A protein surface that mixes lysines, carboxylates and polar amides with a few hydrophobic side chains poses a chemical problem. A binder has to cover the greasy groups closely, while leaving the charged and polar ones either in water or beside a suitable partner. Here that surface belongs to 2-iminobutanoate/2-iminopropanoate deaminase from Buchnera aphidicola, and the binder is an 85-residue minibinder. All structures and binding effects described here are computed, and none was measured in an experiment.

Target sequence: MKNIKSSNKEIKIYGPYAPYIKSGNLLYISGQIPIDNKNKFIPKNISEQTCLSLKNIKNILNINNLCMKHIIKTTIFTTKLEQLKEINLSYSNFFKKYTNLYPTRSCVGVLNLPKNVLIEIEVIASYK

Starting binder: SASLEELLKDFARNARLTLSQKLERGEPVDLDDFEKDGLEFLSLFIESRKERGELSDEEAEEARAAARELAREVVEEYRRRRAAQ

Predicted structure:
């Protein structure tokens, strides 16, 4: 296991991928599943899972001196596309706390996700 | 509601398991940070339920108080267990 240090926090690497990479003015953040890394907690419903995945993304943005307003693209993977209304409500309520302007977005249904979660969210953010 | 009580119990169970594993393995833990982080996650879930209309303002305030007490209780139990070893 490799550790990547940032200005404020250490991020552990658990697989054959980086948690984030800067390239030029862009920050690419690996997909975030809704797990509380310290408690290993996964909430059961998709609304709370959406909130937690976004909170995990926010934490990585903060380590890189960015915030939610710097996100330019989100990609949502879900095993529960039929619950898109619940996803959208949680997503919009989370973003409204930080910005009035939503990033571009894709949302796709998938068969399965790691740890049997219902949702995974990846983002691209910009320093500009 | 029973759903919120279940959420709090499930979170606490996972937090206690995590701390027990750290104690067993001799791994360090910053308990103040662990408590604060746990409360942030519980607060996230409470606000999510309030935003969905599942909790009144009063129910959300009661839930926040319960979450604060629960997060503290989990780390205090760990402190006692660690001191006994």
């Amino acid at each position: 296991m490799k550790n990547i240090k940032s200005s404020n926090k250490e991020i552990k690497i658990y697989g054959p991928y980086a948690p984030y990479i800067k390239s030029g003015n862009l920050l690419y953040i690996s997909g975030q599943i809704p797990i509380d890394n310290k408690n290993k907690f996964i909430p059961k419903n998709i609304s709370e899972q959406t909130c937690l995945s976004l909170k995990n993304i926010k934490n990585i943005l903060n380590i890189n001196n960015l915030c939610m307003k710097h996100i330019i693209k989100t990609t949502i993977f879900t095993t529960k596309l039929e619950q898109l209304k619940e996803i959208n409500l949680s997503y919009s309520n989370f973003f409204k706390k930080y910005t009035n302007l939503y990033p571009t977005r894709s949302c796709v249904g998938v068969l399965n996700l790691p740890k049997n979660v219902l949702i995974e969210i990846e983002v691209i953010a910009s320093y500009k | 509601s029973a759903s919120l009580e279940e959420l709090l119990k499930d979170f606490a169970r996972n937090a206690r398991l995590t701390l027990s594993q750290k104690l067993e393995r001799g791994e360090p833990v910053d308990l103040d940070d662990f408590e604060k982080d746990g409360l942030e996650f519980l607060s996230l879930f409470i606000e999510s339920r309030k935003e969905r209309g599942e909790l009144s303002d009063e129910e959300a305030e009661e839930a926040r108080a319960a979450a604060r007490e629960l997060a503290r209780e989990v780390v205090e139990e760990y402190r006692r267990r660690r001191a006994a070893q």

The binder's first helix lies along a target loop that includes Asn39, Phe41 and Lys44. Its second helix touches the same loop and extends over helical target residues such as Glu48, Leu52 and Asn93. Each round makes one substitution in the current lead, the best design so far, and is judged against it.

Round one changes the binder's phenylalanine 11 to tyrosine. In the starting design, this first-helix ring rests against the target's Asn39 and Phe41. The substitution is predicted to be harmful. The variant has no reliable docked position, so its contacts cannot be read, though the added hydroxyl may be hard to accommodate.

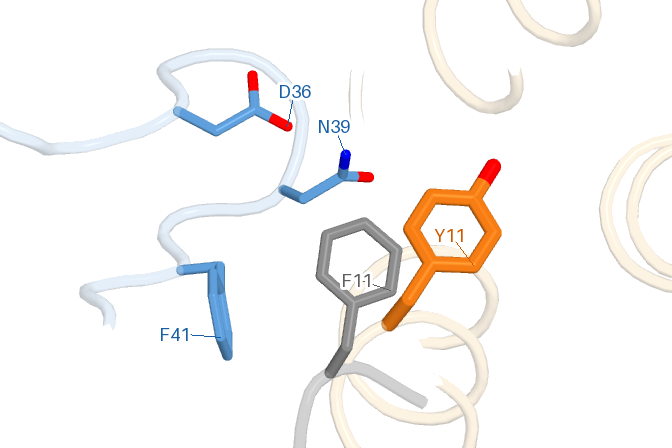
Phenylalanine 11 to tyrosine near target Asp36, Asn39 and Phe41, with the old side chain gray, the new one orange and target residues blue, as in all close-ups. Each close-up shows one of several predicted models, with close polar atoms joined by dashes; the text counts only contacts that most of the models share.

Round two takes the same ring, between target Asn39 and Phe41, and changes phenylalanine 11 to leucine. Predicted binding is weaker. Leu11 still reaches the target's Phe41 but not Asn39, and the binder's Phe34 also parts from Asn39. In this design, a smaller side chain seems to leave the loop less well covered.

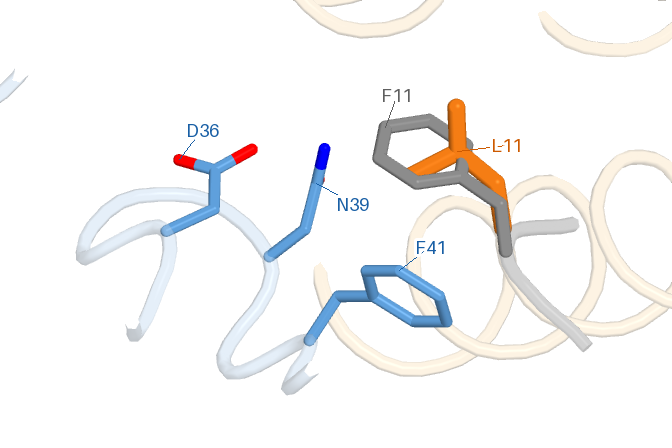
Phenylalanine 11 to leucine, with target Asp36, Asn39 and Phe41.

Round three changes alanine 2 to glutamate, in the loop at the binder's N-terminus, where alanine makes no consistent contact with the target. By the model, the variant is much more likely to bind, and it becomes the current lead. Glu2 lies against the target's Lys44, which already pairs with the binder's Asp10. The new contact is packing rather than a salt bridge, but extra reach and a negative charge near the lysine plausibly both help.

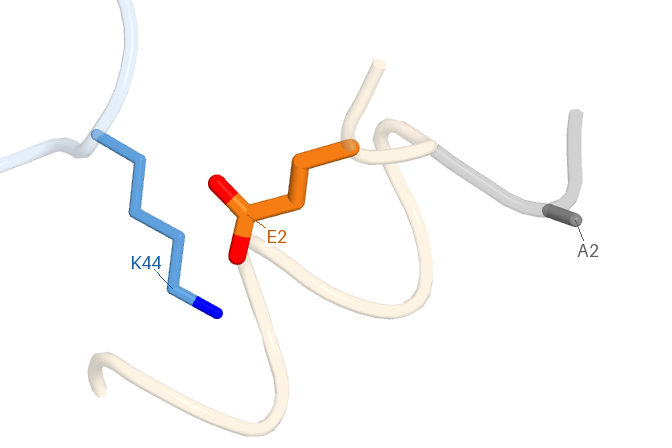
Alanine 2 to glutamate beside target Lys44, with the old binder overlaid on the new pose.

With Glu2 in place, round four returns to phenylalanine 11 to tyrosine. The ring now touches target Asp36 as well as Asn39 and Phe41. Predicted binding weakens. Tyr11 keeps only Asn39, and the binder's Phe34 loses the target's Lys38. The hydroxyl probably prevents the ring from settling where phenylalanine does.

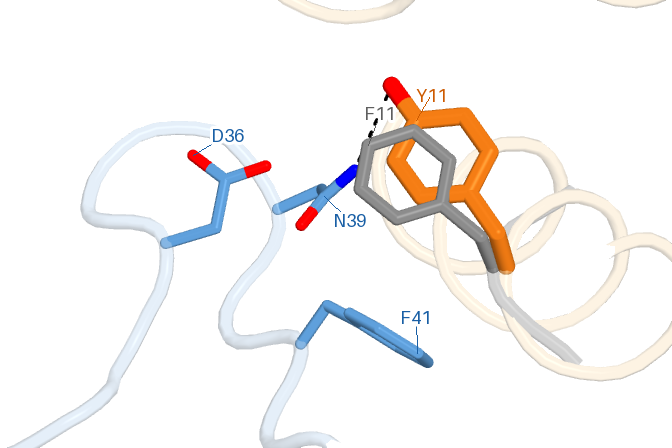
Phenylalanine 11 to tyrosine, shown with target Asp36, Asn39 and Phe41.

Round five changes the binder's arginine 52 to glycine. This second-helix arginine leans on target Ser47 and Leu89 and forms a salt bridge with Glu48. The model finds the variant less likely to bind. Gly52 only grazes Leu89, and the binder's Phe34 comes away from target Lys38. Losing both packing and a charge partner is the likely cost, and glycine may also loosen the helix.

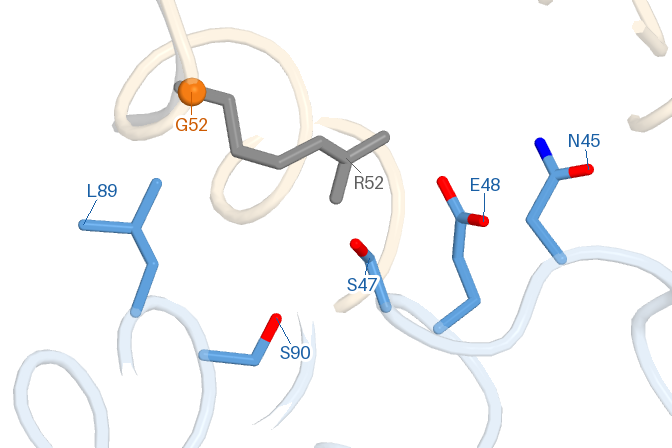
Arginine 52 to glycine, with target Asn45, Ser47, Glu48, Leu89 and Ser90.

Round six tries phenylalanine 11 to leucine in the Glu2 lead, replacing the ring that spans target Asp36, Asn39 and Phe41. Predicted binding is far weaker. Of those partners, Leu11 retains just Phe41. The binder's Arg52 also loses its salt bridge to target Glu48, while Glu2 comes close to that same negative charge. In this setting, poorer packing may be compounded by less favorable electrostatics.

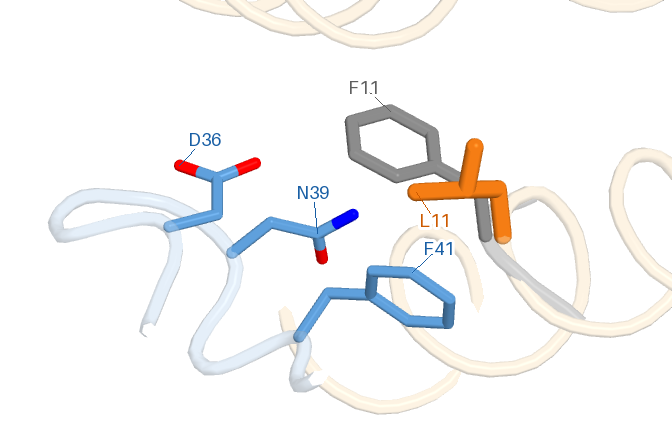
Phenylalanine 11 to leucine, shown with target Asp36, Asn39 and Phe41.

In round seven the substitution is glutamate 51 to leucine, on the binder's second helix. The glutamate touches target Asn93 and pairs with Lys97. The change is predicted to be harmful. Leu51 contacts target Leu89 and Asn93 but cannot form the salt bridge. Elsewhere, the binder's Thr18 loses its hydrogen bond to the target's Asn39 backbone, and its Leu44 leaves target Leu52. The new hydrophobic contact apparently does not repay these losses.

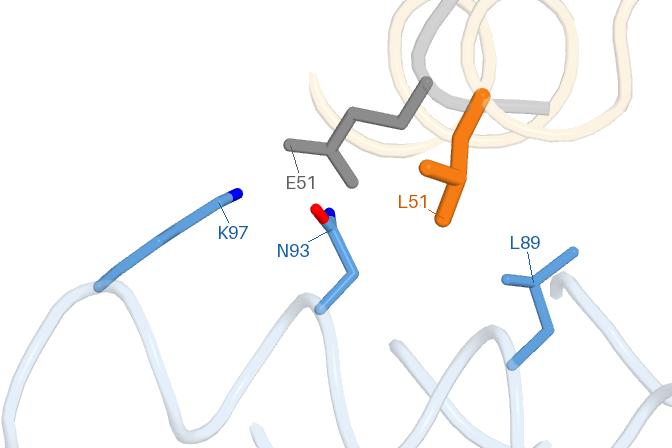
Glutamate 51 to leucine, with target Leu89, Asn93 and Lys97.

Round eight changes the binder's phenylalanine 45 to arginine. This second-helix ring nestles among target Phe41, Pro43, Glu48 and Leu52. By the model, the variant is much less likely to bind, and no trustworthy bound arrangement emerges. Although Glu48 is nearby, the patch is mostly nonpolar, and burying a charge there is probably costly.

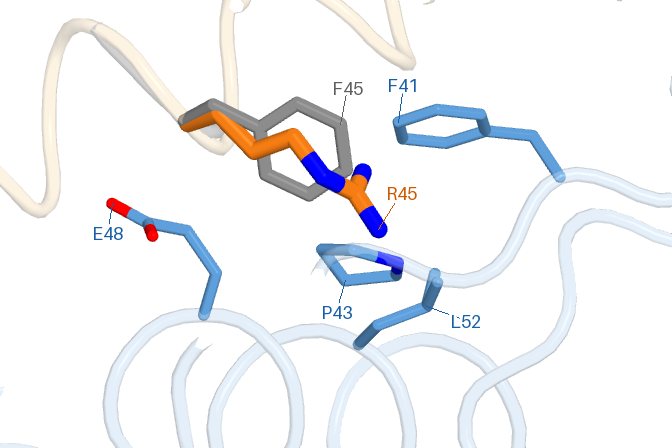
Phenylalanine 45 to arginine near target Phe41, Pro43, Glu48 and Leu52, with the variant overlaid on the earlier design's pose.

Round nine changes threonine 18 to glutamate, replacing a residue of the binder's first helix that hydrogen-bonds to the backbone of target Asn39. Predicted binding is much weaker. The binder shifts, with Glu18 lying against target Lys38. Binder Asn14 gains a hydrogen bond to the Asn39 backbone and Asp37 a salt bridge to Lys38, but Glu2 and Asp10 both lose target Lys44, and Phe11 loses target Phe41. The added charge may draw the binder toward Lys38 at the expense of better contacts.

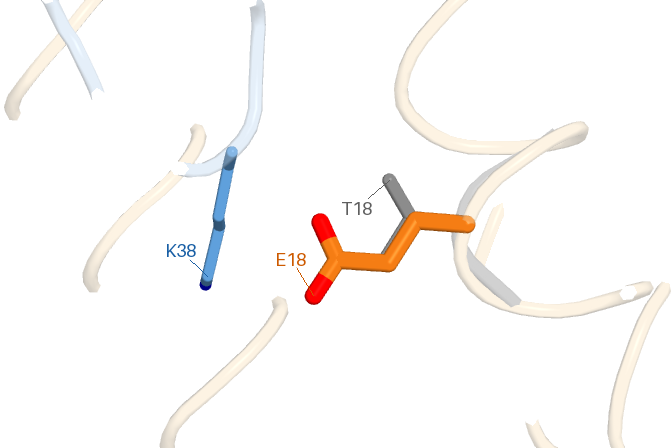
Threonine 18 to glutamate beside target Lys38, with the old binder overlaid on the new pose.

Round ten changes the binder's own phenylalanine 41 to leucine. On the second helix, this ring meets target Asp36, Leu52 and Lys55. The substitution is predicted to be helpful, and it joins Glu2 in the current lead. Leu41 keeps Asp36 and Leu52 and exchanges Lys55 for the target's Phe41. The smaller side chain probably fits the hydrophobic patch more closely. The gain comes even though binder Glu40 loses its salt bridge to Lys55, Leu44 leaves target Leu52, and Glu2 nears target Glu48.

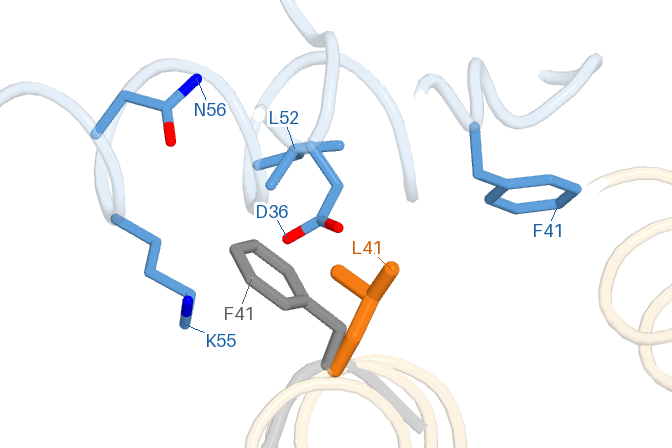
Binder phenylalanine 41 to leucine, with target Asp36, Phe41, Leu52, Lys55 and Asn56.

Round eleven changes leucine 7 to phenylalanine on the binder's first helix, where leucine touches target Phe41 and Glu48. The model makes this variant far less likely to bind. Phe7 holds only the target's Phe41, from which binder Asp10 and Leu41 both withdraw, and Glu2 loses target Lys44. The larger ring may wedge its neighbors away from the loop.

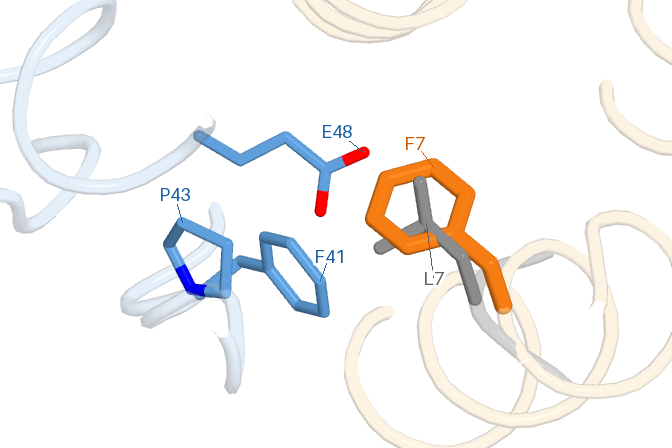
Leucine 7 to phenylalanine, with target Phe41, Pro43 and Glu48.

Round twelve changes phenylalanine 45 to tyrosine, at the binder ring surrounded by target Phe41, Pro43, Glu48 and Leu52. This is predicted to be very harmful. Tyr45 loses Leu52, while the binder's Leu41 slips off target Phe41 and Leu52 toward Lys55. Together with the arginine result, this suggests a snug site with little tolerance for polar additions.

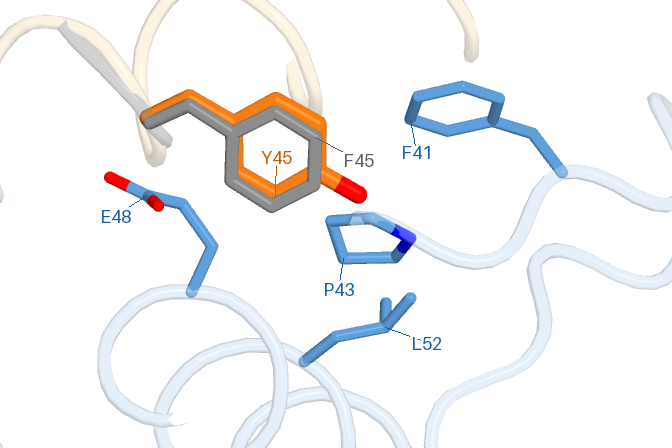
Phenylalanine 45 to tyrosine, with target Phe41, Pro43, Glu48 and Leu52.

Round thirteen changes the binder's threonine 18 to methionine, removing the hydroxyl available to hydrogen-bond with the target's Asn39 backbone. Predicted binding is about the same, and the lead keeps threonine. Met18 lies along target Asn39 and Lys40. Packing can apparently stand in for the hydrogen bond, so the earlier trouble with glutamate more likely came from its charge.

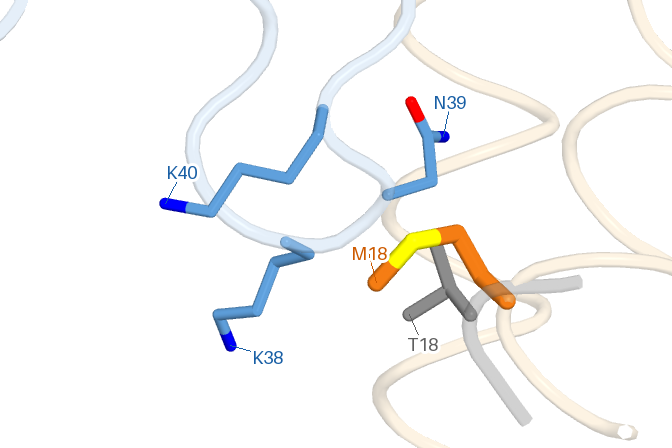
Threonine 18 to methionine, with target Lys38, Asn39 and Lys40.

Round fourteen changes phenylalanine 11 to isoleucine. In the current lead, the binder's ring contacts target Asn39 and Phe41. The substitution is predicted to be harmless, though it brings no gain and is not kept. Ile11 touches only the target's Phe41, but Glu2 now forms a salt bridge with target Lys44, and binder Leu44 regains target Leu52. These adjustments may offset the lost contact.

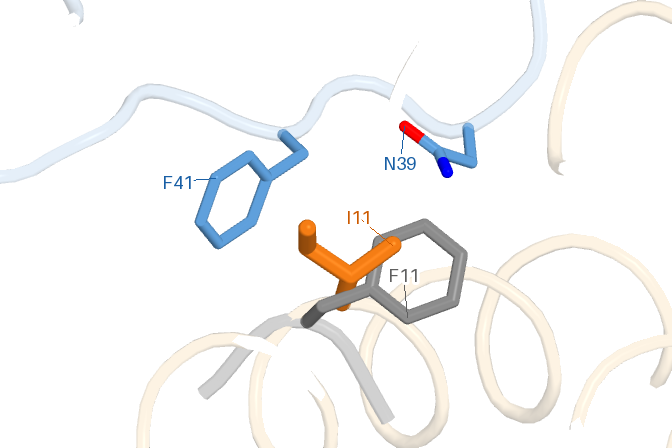
Phenylalanine 11 to isoleucine, with target Asn39 and Phe41.

Round fifteen revisits phenylalanine 11 to leucine, again replacing the ring against target Asn39 and Phe41. Predicted binding is essentially unchanged, so phenylalanine stays. Leu11 contacts the target's Phe41, the Glu2 salt bridge and Leu44 contact seen with isoleucine reappear, and binder Leu7 leaves target Glu48. This lead differs from that of round six only by Leu41, whose own contact with the target's Phe41 may make the ring at position 11 less necessary.

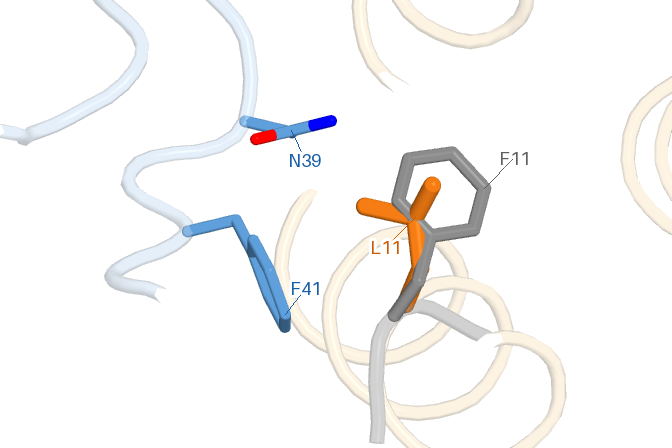
Phenylalanine 11 to leucine, with target Asn39 and Phe41.

Round sixteen changes the binder's leucine 44 to phenylalanine, on the second helix, where leucine rests on target Cys51 and Lys55. By the model, binding becomes much less likely. Phe44 has the same partners, so its own contacts do not explain the drop. The binder's Leu41, however, moves off the target's Phe41 and toward Lys55, hinting that the extra bulk disturbs neighboring packing.

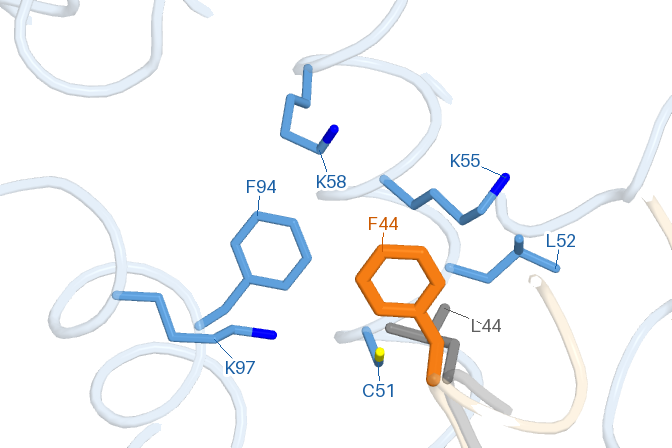
Leucine 44 to phenylalanine, with target Cys51, Leu52, Lys55, Lys58, Phe94 and Lys97.

The best design overall carries two substitutions, alanine 2 to glutamate and phenylalanine 41 to leucine. Its interface is modelled with confidence, and its predicted binding is far stronger than that of the starting design.

Final binder: SESLEELLKDFARNARLTLSQKLERGEPVDLDDFEKDGLELLSLFIESRKERGELSDEEAEEARAAARELAREVVEEYRRRRAAQ

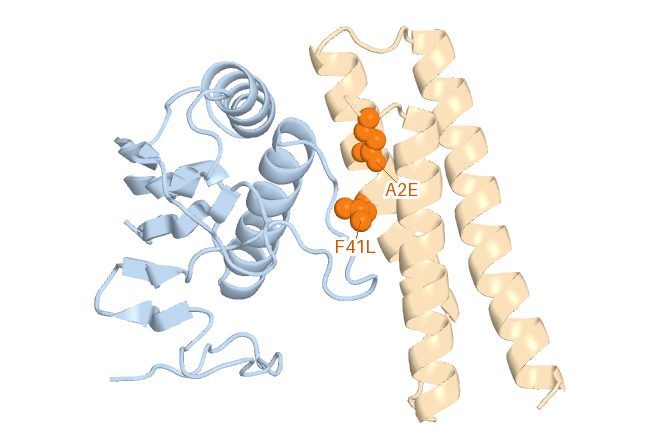
The whole final complex, with the target pale blue, the binder pale orange and the side chains that differ from the start as orange spheres.

For this target, the predictions favor a closely fitted hydrophobic center around the target's Phe41, Pro43 and Leu52. On the binder, that means phenylalanine at 45 and leucine rather than phenylalanine at 7, 41 and 44. Position 11 suits a nonpolar side chain: phenylalanine serves throughout, while leucine or isoleucine matches it in the Leu41 design.

Around that center, the predictions favor complementary charges, with binder Glu2 and Asp10 near target Lys44, Glu51 paired with target Lys97, and Arg52 with target Glu48. Position 18 accepts uncharged threonine or methionine beside target Asn39. The changes to avoid are tyrosine at 11 or 45, arginine at 45, glutamate at 18, extra bulk at 7 or 44, and removal of the charged side chains at 51 and 52.